Biochemist: What part of the target, a SnoaL-like domain-containing protein, does this minibinder cover? These are the starting sequences.

Target: MSDEQQSQDHIALITRFYEAFSRLDAEAMSACYSDDVLFSDPVFGELRGREAGDMWRMLTARAKDFSVRFDNVRADGRSGAAHWVATYLFSQTGRTVVNDIQARFVFRDGKICEHHDSFDLWRWSRQALGAKGLLLGWTPVVQNAIRTQAHKGLKAYRRNA

Binder, 79 residues: DLQSDEEWEEIKSAVKELVELRRKASAKMHKKQGNPPPTEEDIKEVAETLIEEAKKMSFEEARKLLEKLYKKYEKYLNA

This is the structural model for those sequences.
């Protein structure tokens, strides 16, 4: 397969992932992943295999007022990237979050085998947590508390799923 | 039940000092996290939020809040 065809196939794969996300279709999102995918972001850290898909299943199942926008999709035969923005209601505080994310991808056998999201957890926390997030969300104590809460939520979801 | 004019000027001065400490401490921590430092607009928002919160409380309450934040920010600057 030519380099140009691989690039187009991988761009289409990224596009399918975010289109599925816009429909809250976690099964279609997970279908873009290899069985042994490595996912990472600032909150959940590293998640592997089914764990990554379960995170998306949890997030889409709990989504409120969710929308996603994505652009700047690019790829070659090995790797890709995209910019995306998630808008949703954070149910714990009732505050709207607009999370601006840079995504990087690695491909293998027509699937995403690595997916790494980057975003600023302080900018997330200032929206989600209000004044406390603005004033203290840059600190390791608050960021680790956010991470701990997220991991507990995923573990509970996976146990009851 | 709020603050006198003199007390309010003291609070505003303390906020100004706290904001500068916050700028330095957060920039250091953002760098460790691989993130850009806060922008001038971010720091202005921090200052405005502190002023807004301080207006809602007595002088003693505002002073205690600012002292607690100062100690937390100083911890991260010196860590």
């Amino acid at each position: 397969m030519s380099d140009e065809q691989q690039s187009q196939d991988h761009i289409a794969l990224i596009t399918r992932f975010y289109e599925a996300f816009s429909r809250l279709d976690a099964e279609a999102m997970s279908a873009c992943y290899s069985d042994d995918v490595l996912f990472s972001d600032p909150v959940f850290g590293e998640l592997r295999g089914r764990e990554a898909g379960d995170m998306w299943r949890m997030l889409t199942a709990r989504a409120k007022d969710f929308s996603v926008r994505f652009d700047n999709v690019r790829a070659d035969g090995r790797s890709g990237a995209a910019h995306w923005v998630a808008t949703y209601l954070f149910s714990q505080t009732g505050r709207t979050v607009v999370n601006d994310i840079q995504a990087r991808f690695v491909f293998r056998d027509g699937k995403i085998c690595e997916h790494h999201d980057s975003f600023d957890l302080w900018r997330w926390s200032r929206q989600a947590l209000g004044a406390k997030g603005l004033l203290l969300g840059w600190t390791p104590v608050v960021q680790n508390a956010i991470r701990t809460q997220a991991h507990k939520g995923l573990k509970a979801y996976r146990r009851n799923a | 039940d709020l603050q006198s004019d003199e007390e309010w000027e003291e609070i505003k001065s303390a906020v100004k000092e706290l904001v500068e400490l916050r700028r330095k401490a957060s920039a250091k921590m953002h760098k460790k996290q691989g993130n850009p430092p806060p922008t001038e607009e971010d720091i202005k928002e921090v200052a405005e939020t502190l002023i807004e919160e301080a207006k809602k409380m007595s002088f003693e309450e505002a002073r205690k809040l600012l002292e607690k934040l100062y100690k937390k920010y100083e911890k991260y600057l010196n860590a």

Structural biologist: It covers a mostly helical stretch near the target's C-terminus. There, Leu134, Leu135, Leu136, Trp138 and Pro140 make a hydrophobic surface, while Trp122 lies among the charged Asp120, Arg123 and Arg126. The binder meets them with three helices and a loop. All structures and substitution effects here are computed predictions, not measurements.

Biochemist: Take the starting design as the baseline, to be replaced by any mutant that improves on it. What does Met29→Glu do in the binder?

Structural biologist: Met29, in helix 1, rests against the target's Trp138 and Pro140. The substitution is expected to hurt. The mutant has no reliable predicted placement on the target, so its contacts are unknown, but burying a carboxylate against nonpolar rings is probably costly.

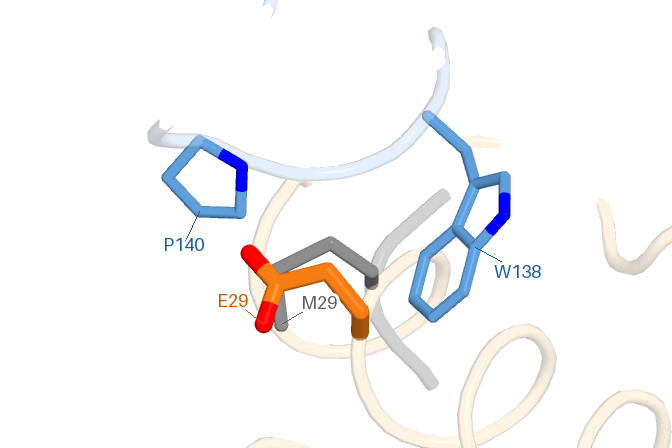
Met29→Glu beside target Trp138 and Pro140, with the old side chain in gray, the new one in orange and target residues in blue. Dashes in these pictures mark polar contacts in a single prediction; the description keeps to bonds found in a majority of the models.

Biochemist: And Gln33→His, a turn further along?

Structural biologist: Gln33 hydrogen-bonds to the target's Gln143 and the backbone of its Trp138. Histidine is expected to hurt, and it leaves the binding geometry uncertain. Its shorter, stiffer side chain may not reach the same partners.

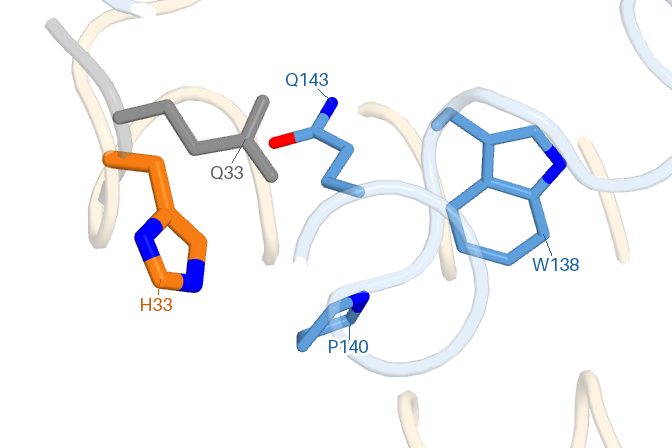
Gln33→His with target Trp138, Pro140 and Gln143.

Biochemist: What about Asp42→Asn in helix 2?

Structural biologist: Asp42 forms salt bridges with target Arg123 and Arg126 and touches Trp122. This change is expected to hurt, with no dependable complex emerging. Asparagine is nearly the same size, which points to the lost negative charge as the cause.

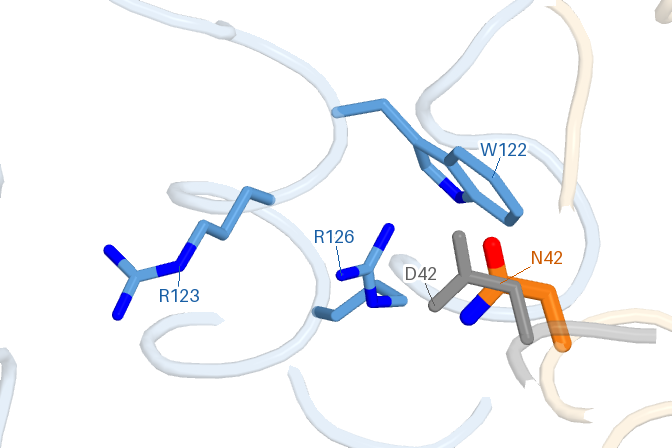
Asp42→Asn with target Trp122, Arg123 and Arg126.

Biochemist: How does Arg22→Pro fare?

Structural biologist: From helix 1, Arg22 lies against target Trp138 and hydrogen-bonds to the backbone of Leu134. Proline is expected to hurt. Its contacts can't be trusted, but it lacks a backbone amide hydrogen and probably distorts the helix, besides offering the tryptophan less surface.

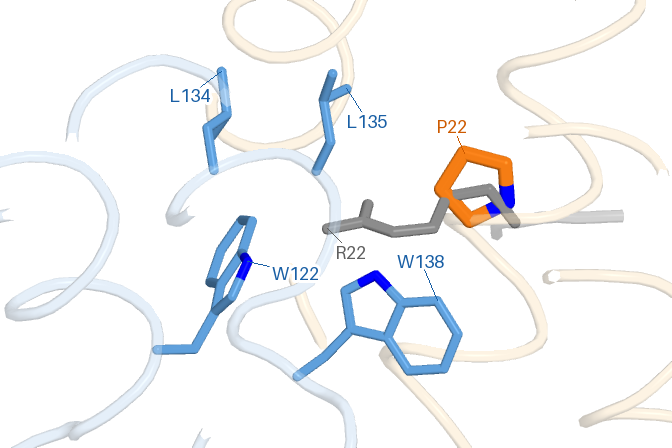
Arg22→Pro with target Trp122, Leu134, Leu135 and Trp138.

Biochemist: What happens with Asn35→Ile?

Structural biologist: Asn35 sits in the loop after helix 1, touching target Asp120. The substitution is expected to hurt, and the binder's position becomes unclear. A branched, nonpolar side chain may suit neither the loop's shape nor the neighboring carboxylate.

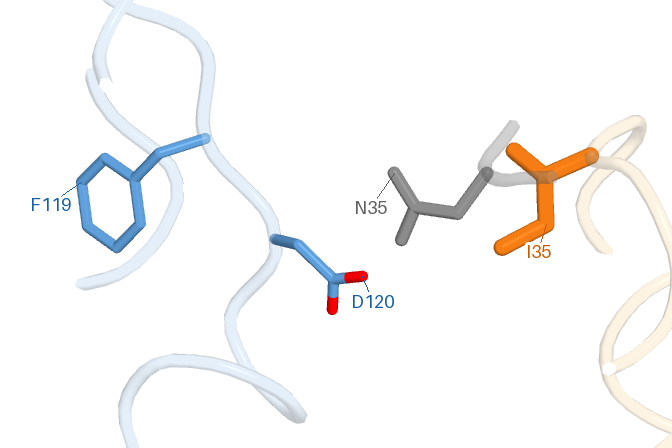
Asn35→Ile with target Phe119 and Asp120.

Biochemist: And Glu45→Phe?

Structural biologist: Glu45, in helix 2, makes a salt bridge with target Arg126 and leans on Leu134. Phenylalanine here is expected to hurt. No convincing arrangement is predicted; a ring might still cover the leucine, but it cannot replace the charge pairing.

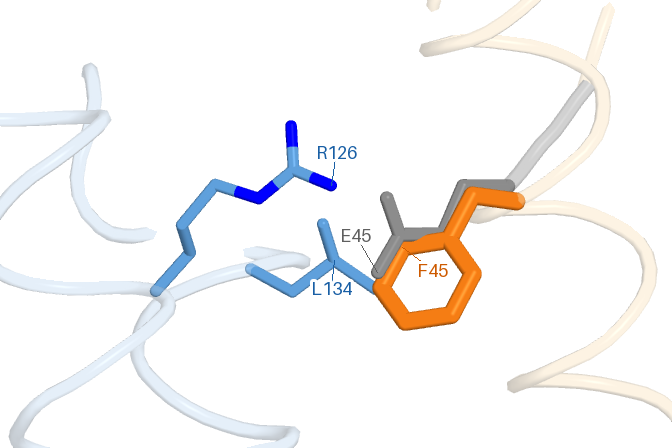
Glu45→Phe with target Arg126 and Leu134.

Biochemist: Back in helix 1, what does His30→Ser do?

Structural biologist: His30 contacts the target's Trp122. Replacing it with serine is expected to hurt. The new interface is unresolved, though serine is plausibly too short to reach the tryptophan.

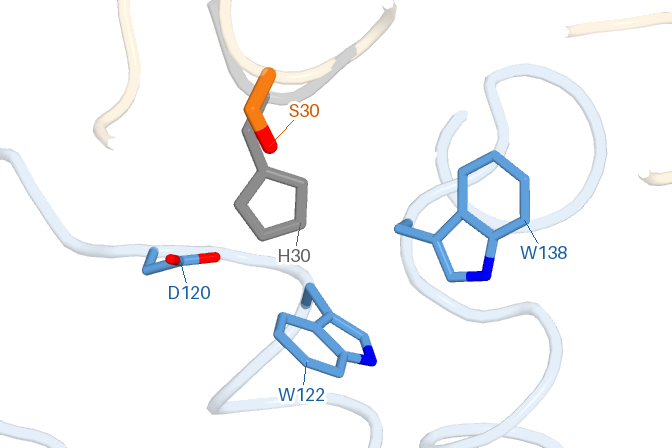
His30→Ser with target Asp120, Trp122 and Trp138.

Biochemist: How about Val46→Phe?

Structural biologist: Val46, in helix 2, sits against target Leu134. The change is expected to hurt, and the mutant isn't docked with any certainty. Both residues are hydrophobic, so the likelier trouble is fitting a bulky ring into that space.

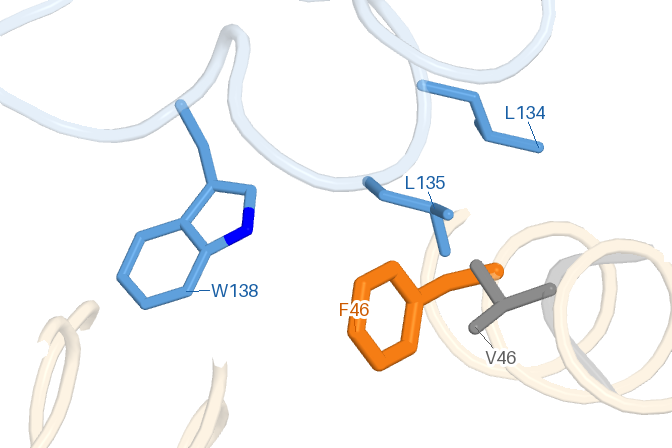
Val46→Phe with target Leu134, Leu135 and Trp138.

Biochemist: What about Asp42→Phe?

Structural biologist: This is again the aspartate that touches target Trp122 and pairs with Arg123 and Arg126. Phenylalanine is expected to hurt and yields no trustworthy contacts. Like asparagine, it removes the charge, suggesting that the arginines need an acidic partner.

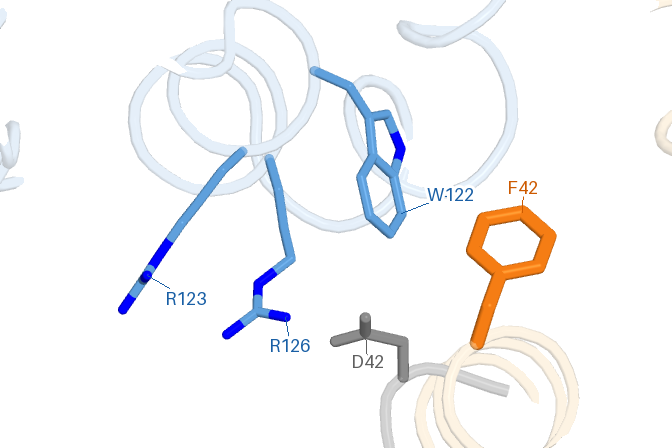
Asp42→Phe with target Trp122, Arg123 and Arg126.

Biochemist: And Asn35→Glu?

Structural biologist: The baseline still has its loop asparagine against target Asp120. Glutamate is expected to hurt, leaving the complex poorly defined. Charge repulsion could contribute, but since isoleucine also fares worse, the loop may depend on backbone conformations that asparagine adopts easily.

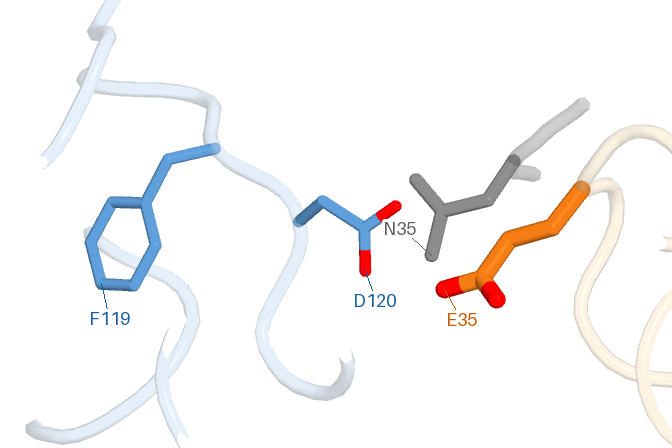
Asn35→Glu with target Phe119 and Asp120.

Biochemist: What comes of His30→Trp?

Structural biologist: That puts a larger ring in place of the histidine on target Trp122. It is expected to hurt. Without a reliable structure I can only suggest that the rigid indole fits badly. Neither shrinking this residue nor simply adding bulk seems to serve.

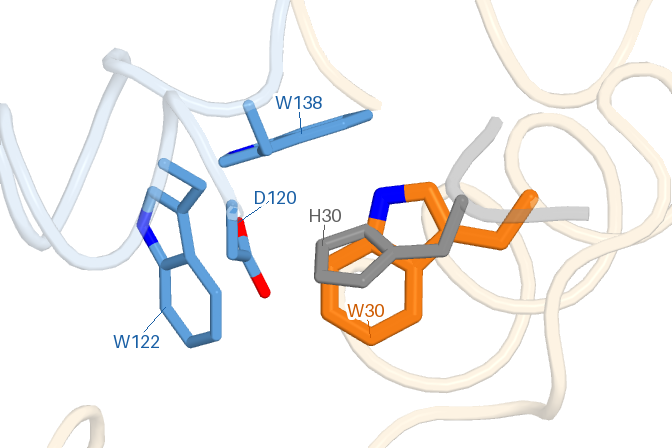
His30→Trp with target Asp120, Trp122 and Trp138.

Biochemist: How does Lys72→Ile fare?

Structural biologist: Lys72, in helix 3, lies against target Leu136. Isoleucine is expected to help greatly, and this mutant becomes the baseline. Ile72 keeps the leucine contact, and the binder's Tyr73 now also nestles against target Leu135. A nonpolar side chain probably suits these leucines better than one carrying a charge that needs water.

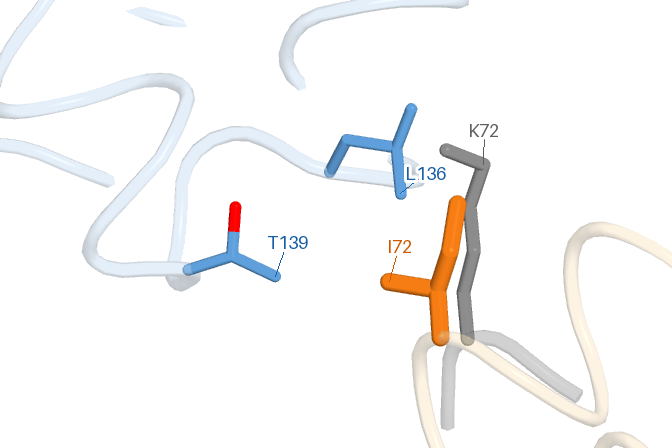
Lys72→Ile with target Leu136 and Thr139.

Biochemist: With Ile72 in place, what does Arg22→Phe do?

Structural biologist: In this baseline, Arg22 touches target Trp138 without its earlier backbone hydrogen bond. Phenylalanine is expected to help, so it is carried forward. Phe22 meets the same tryptophan, probably giving it a better nonpolar partner while, unlike proline, preserving the helix.

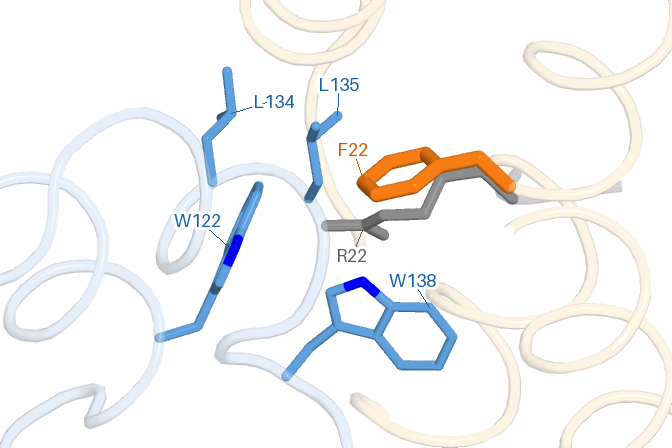
Arg22→Phe with target Trp122, Leu134, Leu135 and Trp138.

Biochemist: And His30→Arg on top of those?

Structural biologist: His30 now touches target Trp122 and Trp138. The substitution is expected to help and joins the baseline. Arg30 stays against both rings and adds a salt bridge to target Asp120, although it approaches the like-charged Arg123 and the binder's Asn35 loses contact with Asp120. The gain plausibly comes from flexible reach and a positive tip, which neither serine nor tryptophan offers, though those were compared on an earlier baseline.

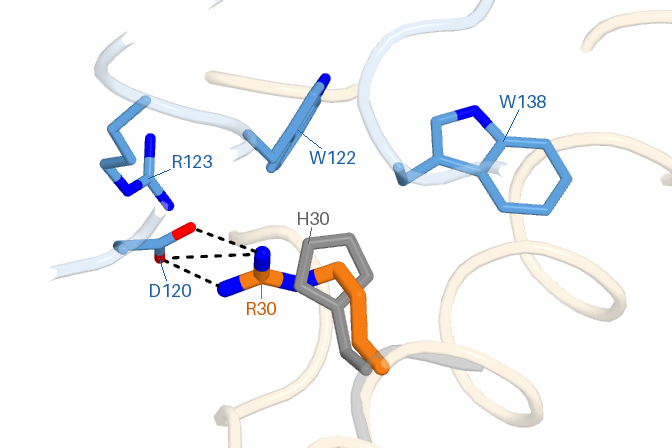
His30→Arg with target Asp120, Trp122, Arg123 and Trp138.

Biochemist: What about Ile51→Leu?

Structural biologist: Ile51, in helix 2, has no consistent contact with the target. Leucine is expected to make little difference, so the baseline keeps isoleucine. Leu51 doesn't engage the target either, which probably explains why such similar residues behave alike.

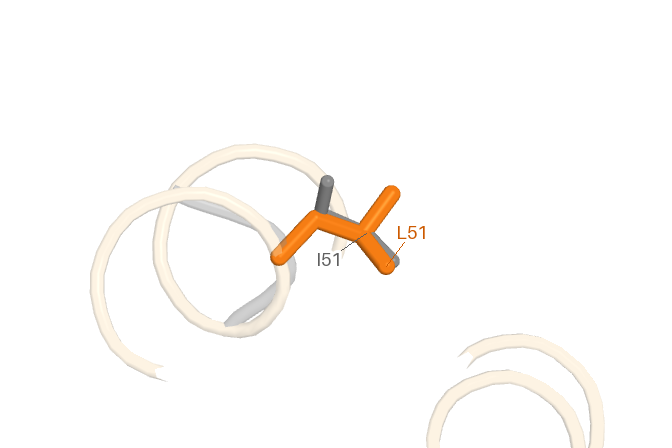
Ile51→Leu, with no target residue near enough to be drawn.

Biochemist: What happens with Val46→Ile?

Structural biologist: Val46 still rests on target Leu134. This substitution is expected neither to help nor to hurt, and valine stays. Ile46 reaches target Leu135 as well, and the binder's Tyr76 gains a hydrogen bond to the backbone of target Val141, yet the added contacts bring no clear benefit. The site seems to tolerate an extra carbon, whereas phenylalanine may have been too large in the starting design.

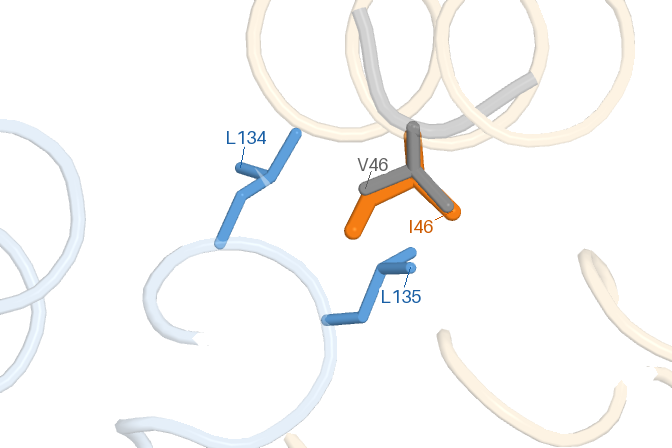
Val46→Ile with target Leu134 and Leu135.

Biochemist: And Thr39→Tyr?

Structural biologist: Thr39, in the loop, only grazes target Arg123. Predicted binding is about unchanged, so tyrosine isn't adopted. Tyr39 lies more fully against that arginine, but the binder's Gln33 loses its hydrogen bond to target Gln143, and the effects may cancel.

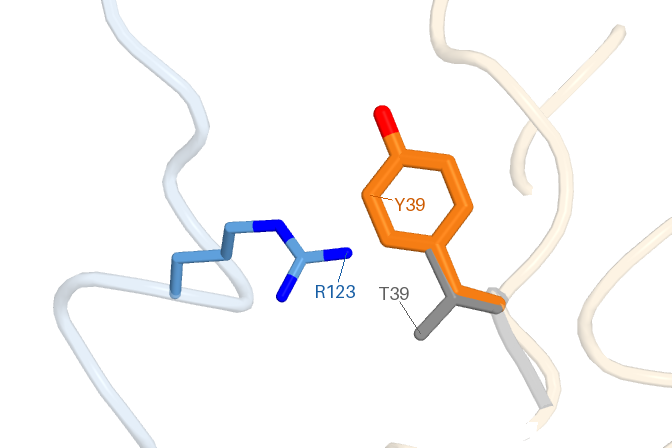
Thr39→Tyr with target Arg123.

Biochemist: Which design comes out best overall?

Structural biologist: The one combining Lys72→Ile, Arg22→Phe and His30→Arg. It is predicted to bind far better than the starting design, with a confidently modelled interface.

Its sequence: DLQSDEEWEEIKSAVKELVELFRKASAKMRKKQGNPPPTEEDIKEVAETLIEEAKKMSFEEARKLLEKLYKIYEKYLNA

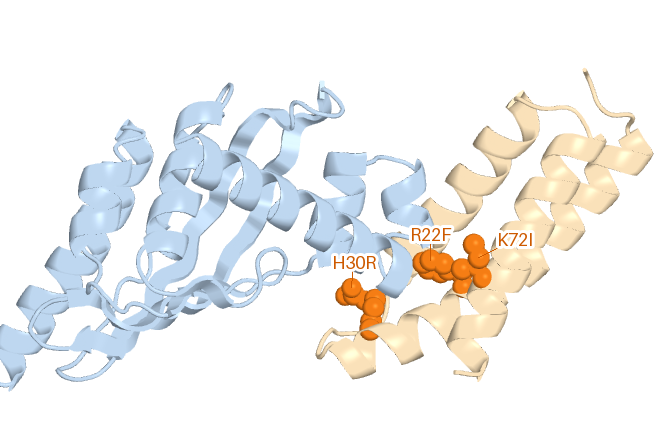
The whole final complex, with the target in pale blue, the binder in pale orange and the substituted Phe22, Arg30 and Ile72 side chains as orange spheres.

Biochemist: So what does this target want from a binder?

Structural biologist: The predictions favor nonpolar cover for its tryptophans and leucines. In the final complex, binder Phe22 touches target Trp122, Leu135 and Trp138, while binder Met29 and Tyr76 cover target Trp138 and Pro140. Modest aliphatic side chains suit binder position 46, against target Leu134, and position 72, against target Leu136, where the largest predicted gain arises.

Around that patch, they favor matched polar partners: acidic binder residues at 42 and 45 for the target's arginines, arginine at 30 for target Asp120, and glutamine at 33 for target Gln143 and the Trp138 backbone. They also favor keeping the binder's loop Asn35. In the binder, they argue against a negative charge at 29, proline at 22, serine or tryptophan at 30, a bulky ring at 46, and removing the acid at either 42 or 45.